A tyrosine on a β-strand, with a phenylalanine and several aliphatic side chains on nearby strands, marks the site considered here. The target was a winged helix-turn-helix domain-containing protein from Serratia fonticola, and the binder was a helical minibinder of 69 residues. All structures were predicted, and every change in binding came from a computational model's assessment of them, not from measurement.

Target sequence: MVGYYLIDKKIVYNNDHGEILNLNEPEVKVKLSNPAAKCLQKLIDADHQIVSPDELIDDIWGQKGVIVGTNTLYQHIYILRKHLCSLGLDKNIIKTTPRSGFNIPQEFTIEPFQDEVEYVKQEDHQKQQQQVEEQPALAINASPPPKKQLIKKK

Starting binder sequence: NEIQERIDEYQNQARNTIVSFKIAMRLLREEAAAGLGEAETRRIAREIRERLGSYYREVLAALEAALAQ

Here is the predicted structure of the unmutated complex.
């Protein structure tokens, strides 16, 4: 489970706390409402594909048994877009395609970031922790390899 | 209580700062490997380093004041 996403190489989304923050000035952050955070996560999970309004409404409110109209969704999209722009993202970071839905366009990269401290503390995801050669070399954090490429260590 | 809530918020901010620094360093490494924008990469790294130093000192000072009292 990944706790962070880097959006457009500019904004860090802290999934665990529903926060977006500026990469270069991380004390400048915005706490997203639950609907806005779920909307953002759904758009991220869609991998730049268009998500219909009905899919978003169902994901955000349908599982709670709450019936909302598209106006409510559009208000949250507006607020989410406004927050993302206030932290420096392009106004088109969430694109609206009339009659189809919303997406994060392909030109805005989204990169998951797994922090080893976060991973170890909160969750047990053996696969993610095994991928890091950057520790291994280390395995890392201070230790030695057999090939002398450096040391794996202690 | 109110002090514990402040400690938790500072810890979250500190973690956000550390993770942001790690991400920024990864981006700089990627740009250097690609050979693009070395001057821009150095400028960005310097700006991040300055902001992290200032923020980190503020957070540490606040935590020490709260815990030492």
């Amino acid at each position: 489970m990944v706790g962070y996403y880097l959006i457009d190489k500019k904004i860090v989304y802290n999934n665990d706390h529903g926060e977006i923050l500026n990469l270069n000035e991380p004390e400048v952050k915005v706490k997203l409402s639950n609907p806005a955070a779920k909307c953002l996560q759904k758009l991220i999970d869609a991998d730049h594909q268009i998500v219909s309004p009905d899919e978003l409404i169902d994901d955000i409110w349908g599982q709670k048994g709450v019936i909302v109209g598209t106006n409510t969704l559009y208000q949250h999209i507006y607020i989410l877009r406004k927050h993302l722009c206030s932290l420096g993202l392009d106004k088109n970071i969430i694109k609206t395609t009339p009659r189809s839905g919303f997406n994060i366009p392909q030109e805005f990269t989204i990169e998951p970031f797994q922090d080893e401290v976060e991973y170890v503390k909160q969750e047990d995801h053996q696969k993610q922790q095994q991928q890091v050669e950057e520790q291994p070399a280390l395995a890392i954090n201070a230790s030695p390899p057999p090939k002398k490429q450096l040391i794996k260590k202690k | 209580n109110e002090i514990q809530e402040r400690i938790d918020e500072y810890q979250n901010q500190a973690r956000n700062t550390i993770v942001s620094f790690k991400i920024a360093m990864r981006l700089l490494r990627e740009e250097a490997a690609a050979g693009l924008g070395e001057a821009e990469t150095r400028r960005i790294a310097r700006e991040i380093r300055e902001r992290l130093g200032s923020y980190y000192r503020e957070v540490l000072a606040a935590l020490e004041a709260a815990l030492a009292q």

Each step mutated the parent sequence, meaning the best design up to that point, and was compared with it.

The first step was Lys22→Phe, in binder helix 1. The starting design could not be placed on the target with confidence, so the lysine had no known partners. The variant ranked worse and was dropped. Its position was just as uncertain, leaving no contacts to explain the result.

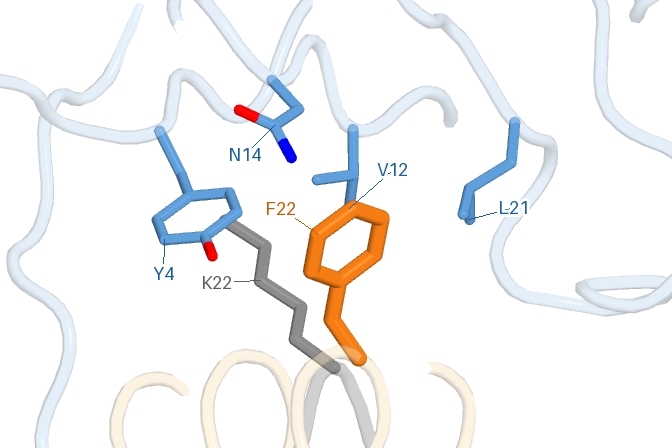
Lys22→Phe near target Tyr4, Val12, Asn14 and Leu21, with the old side chain in gray, the new one in orange and target residues in blue. Only one of the repeated predictions is pictured each time, with dashes for its possible hydrogen bonds; the text counts only contacts that most of the models share.

Val19→Leu, Ser20→His and Leu27→Asp came together in helix 1, again with no reliable contacts for the old residues. The combination was computed to be unfavorable. No dependable binding mode emerged, and the loss could not be assigned to any one mutation.

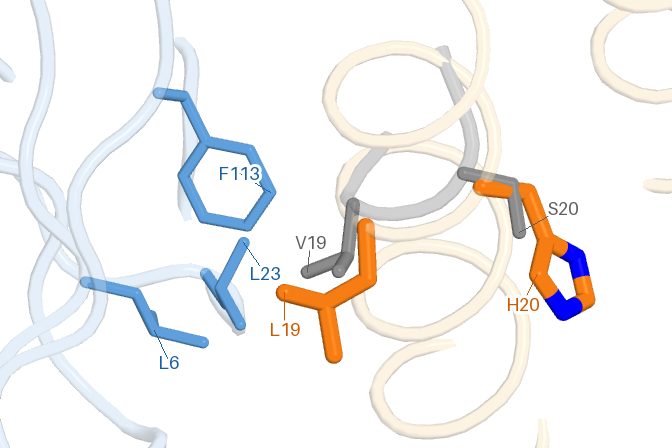
Val19→Leu and Ser20→His, shown with target Leu6, Leu23 and Phe113.

The next step combined Ser20→Leu in helix 1 with Ala39→Gly and Arg51→Lys in helix 2, still on the unplaced starting design. This variant ranked better and became the parent sequence, now with a well-defined position on the target. Binder Leu20 nestled against target Val12, Leu21, Leu23 and Pro26. Binder Lys51 lay against target Glu27 and formed a salt bridge with it, while Gly39 made no lasting contact. Covering a hydrophobic patch with leucine instead of a small polar serine was a plausible source of the gain, but none of the mutations was tested alone.

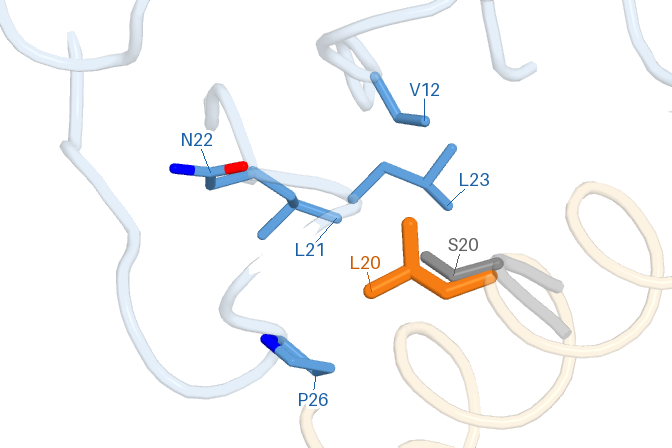
Ser20→Leu among target Val12, Leu21, Asn22, Leu23 and Pro26.

Val19→Phe enlarged a helix 1 side chain that rested on target Tyr4. It ranked far worse, and the model could no longer place the binder reliably. The position may suit valine's compact shape too closely to admit an aromatic ring.

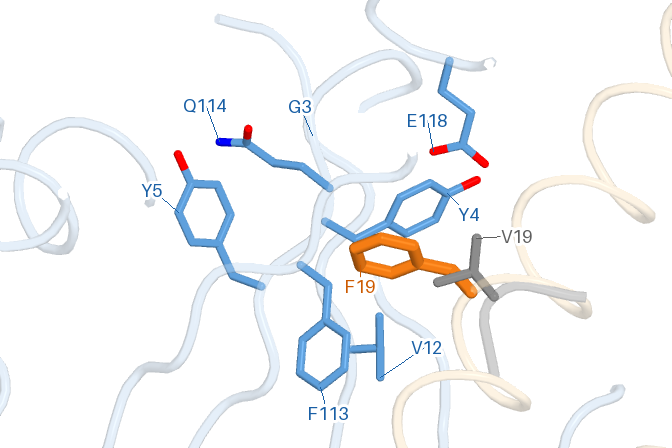
Val19→Phe with target residues including Tyr4, Val12 and Phe113.

Binder Arg15, a turn earlier in that helix, also lay against target Tyr4. Arg15→Met was computed to be strongly unfavorable, and the defined binding mode was lost. Methionine keeps a long, flexible chain but lacks the charged guanidinium group, which suggested that nonpolar contact alone was not enough here.

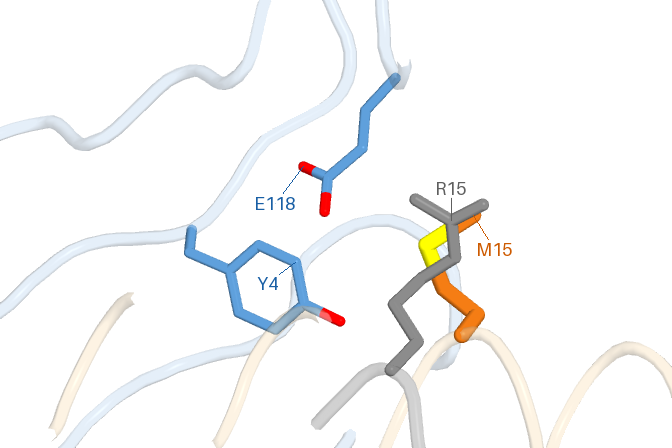
Arg15→Met beside target Tyr4 and Glu118.

Val19→Glu put an acid in place of the valine touching target Tyr4. The variant ranked far below the parent sequence and had no trustworthy placement. Burying a carboxylate against an aromatic surface is costly, so this position probably needed nonpolar character as well as a modest size.

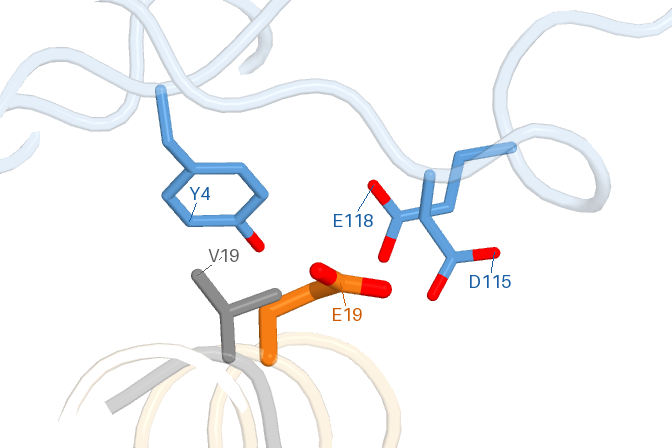
Val19→Glu with target Tyr4, Asp115 and Glu118.

Asn16→Tyr replaced a helix 1 residue that hydrogen-bonded to target Tyr4, Asn14 and Glu19 and leaned on target Leu21. The mutation was computed to be unfavorable, and the binder's position became uncertain. Asparagine's short amide both donates and accepts hydrogen bonds, and a much longer tyrosine probably could not reproduce that arrangement.

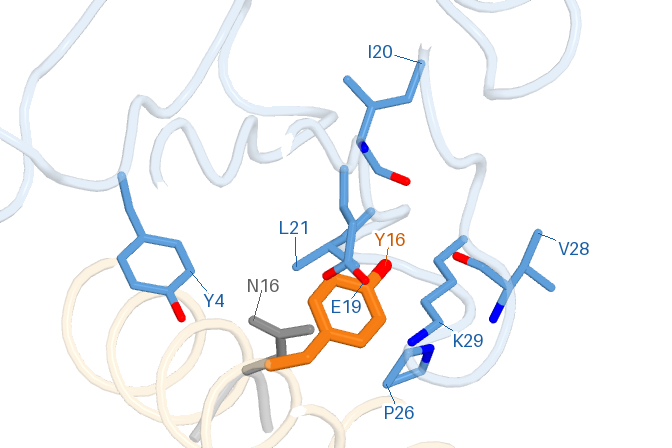
Asn16→Tyr with target residues including Tyr4, Glu19, Leu21 and Lys29.

In helix 2, Leu60→Lys changed a residue with no persistent target contact. It ranked far better and was carried forward. The binder shifted on the target, and its new lysine formed a salt bridge with target Asp124. That charge pair may have helped, although its effect could not be separated from the repositioning.

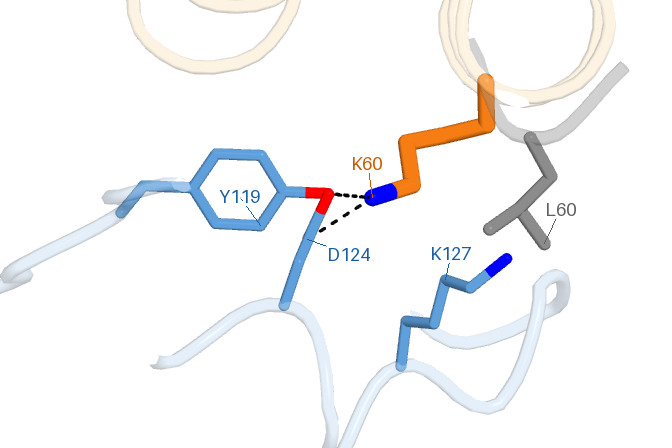
Leu60→Lys near target Tyr119, Asp124 and Lys127.

Ala62→Lys altered a nearby helix 2 residue that likewise had no regular partner on the target. The change was computed to be favorable and joined the parent sequence. The binder moved again, but Lys62 itself stayed clear of the target, so direct contacts did not account for the gain. Added positive charge might have suited a target rich in acidic residues.

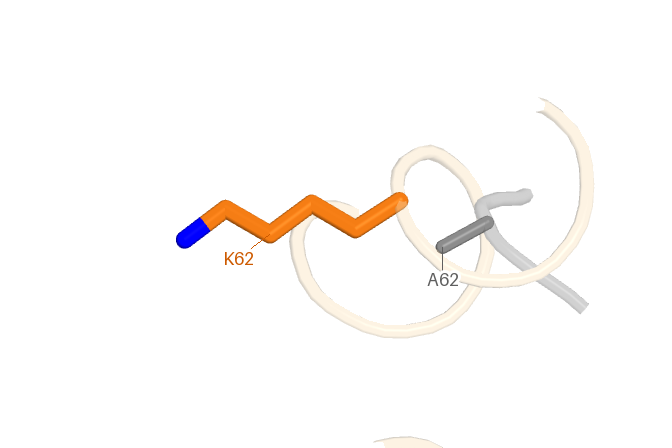
Ala62→Lys, with no target residue close enough to be drawn.

Lys60→Leu then restored the original residue at a position where the lysine, in the current parent sequence, no longer held a steady contact. The ranking was essentially unchanged, and Lys60 was retained. The binder shifted, and the leucine found no partner either. The salt bridge to target Asp124 thus seemed not to be a lasting requirement, and the value of Lys60 apparently depended on the rest of the sequence.

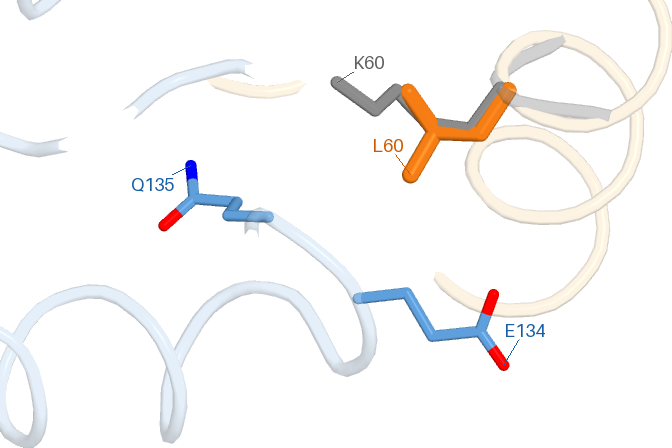
Lys60→Leu near target Glu134 and Gln135.

Glu30→Leu removed the helix 1 carboxylate that formed a salt bridge with target Lys9. This ranked far worse, with no reliable placement of the binder. Leucine cannot pair with the lysine's charge, and the size of the loss suggested that the salt bridge helped fix this end of the helix.

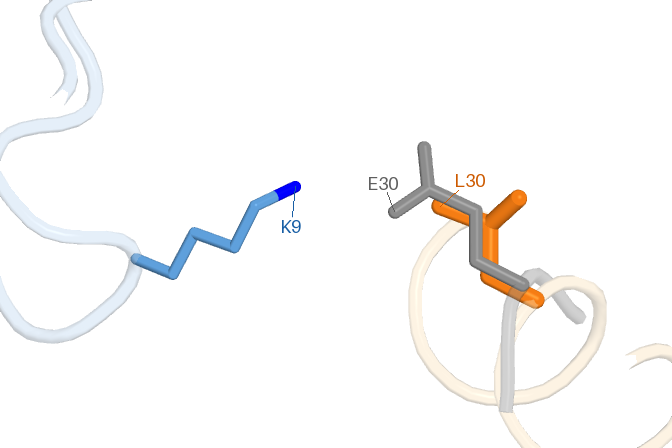
Glu30→Leu beside target Lys9.

Arg15→Phe was made when the binder's arginine only grazed target Tyr4 and Asp115. The model computed it to be highly unfavorable. In a shifted complex, Phe15 lay against target Tyr4, Val117, Val120 and Lys121. Binder Ile18 picked up target Val120, and binder Val19 reached both Val117 and Val120. However, binder Val19 and Lys22 lost target Phe113, and binder Leu27 lost target Lys9. The new packing apparently drew the helix away from more valuable contacts. Since methionine had also fared poorly, arginine's charge or polarity may have mattered more than its light contacts implied.

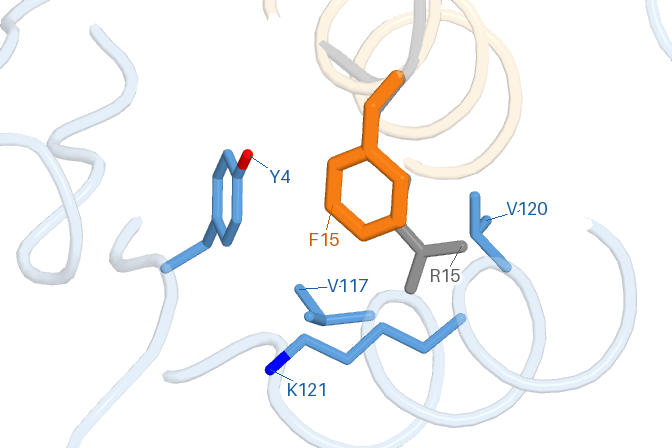
Arg15→Phe with target Tyr4, Val117, Val120 and Lys121.

Val19→Pro was tried with the binder's valine seated against both target Tyr4 and Phe113. It too ranked far worse, and no confident complex was predicted. Proline lacks the backbone NH needed within a helix and probably distorted this stretch. Taken with phenylalanine and glutamate, it pointed to a need for a compact, nonpolar residue compatible with a helix.

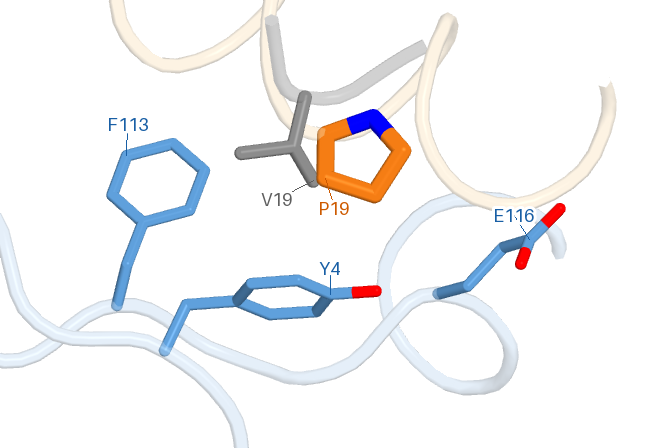
Val19→Pro with target Tyr4, Phe113 and Glu116.

Leu52→His changed a helix 2 residue that sat against target Pro26. The variant ranked better and became the parent sequence. Binder His52 kept the Pro26 contact, added one with target Asn24 and hydrogen-bonded to the backbone of target Leu23. The binder also shifted, bringing its Ala24 against that same leucine. Histidine probably suited this loop because its ring can pack while also satisfying a polar backbone group, which leucine cannot do.

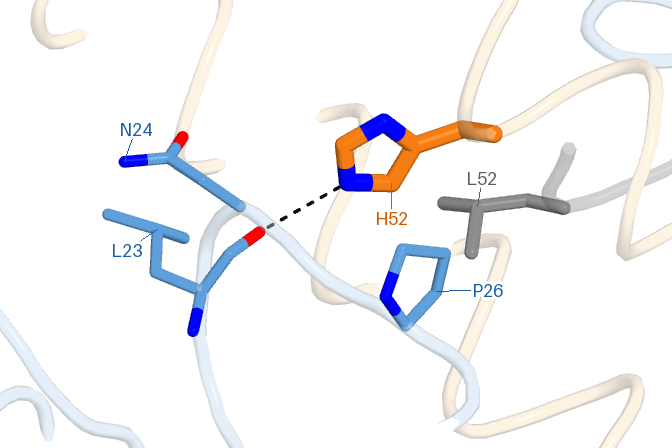
Leu52→His against target Leu23, Asn24 and Pro26.

Phe21→Trp enlarged a helix 1 aromatic residue that contacted target Pro136. The mutation was computed to be about neutral and was not kept. As the binder shifted, the tryptophan settled on no partner, and binder Ala24 lost its contact with target Leu23. Neither lost contact appeared to be essential.

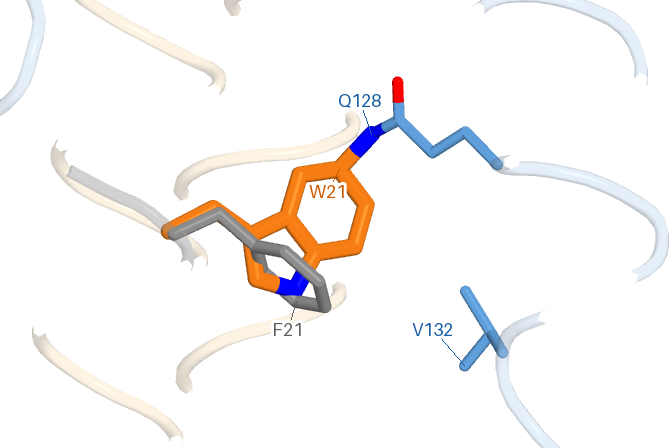
Phe21→Trp near target Gln128 and Val132.

Ile18→Met affected a helix 1 residue with no consistent target contact. It ranked about level with the parent sequence, which stayed as it was. The binder moved, and the methionine just brushed target Pro136 and Ala137, probably too lightly to matter.

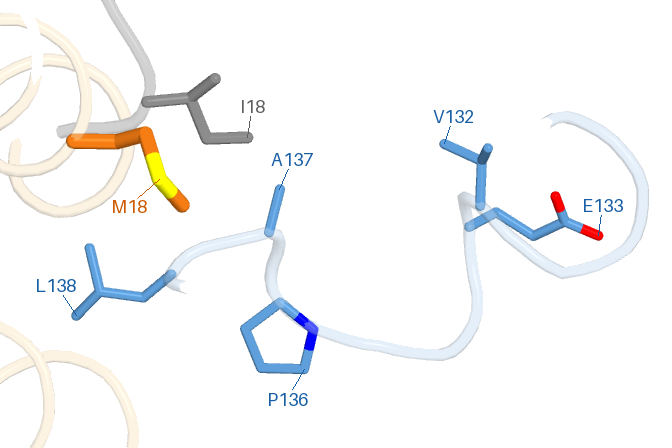
Ile18→Met with target residues including Val132, Pro136 and Ala137.

The best design overall carried Ser20→Leu, Ala39→Gly, Arg51→Lys, Leu52→His, Leu60→Lys and Ala62→Lys. It ranked far better than the start, and its interface was predicted with confidence.

Final binder sequence: NEIQERIDEYQNQARNTIVLFKIAMRLLREEAAAGLGEGETRRIAREIREKHGSYYREVKAKLEAALAQ

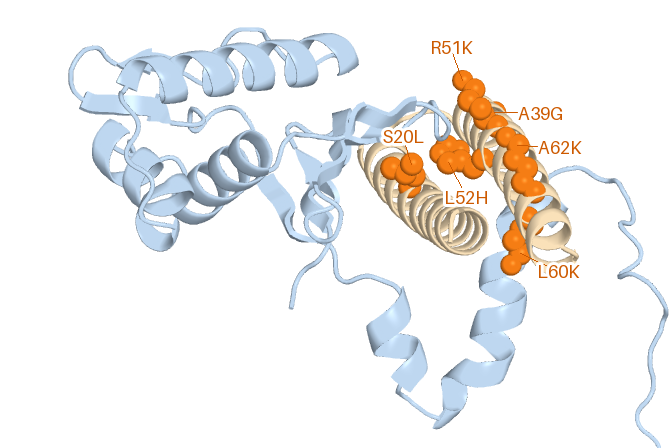
The whole final complex, with the target in pale blue, the binder in pale orange and side chains that differ from the start as orange spheres.

For this target, the predictions favored a helix presenting aliphatic side chains to the strand surface. Binder Val19 met target Tyr4 and Phe113, Leu20 covered target Val12, Leu21, Leu23 and Pro26, and Ile23 and Leu27 extended the packing to target Leu6. Polar residues framed this core: a short amide at binder position 16 for target Tyr4, Asn14 and Glu19, an acid at 30 for target Lys9, and a hydrogen-bonding ring at 52 for the loop from target Leu23 to Pro26. Binder Asn12 added hydrogen bonds, and binder Glu9 and Arg26 paired with target Lys29 and Glu111, though these positions, like 23, were never varied.

The predictions disfavored aromatic bulk, negative charge or proline at binder position 19, tyrosine at 16, and hydrophobic replacements for Arg15 or Glu30. Larger or longer side chains at 18 and 21 brought no predicted benefit, and lysines at 60 and 62 were favored when introduced but had no lasting target partner. New contacts were not enough when they came at the expense of the existing hold on target Phe113 and Lys9.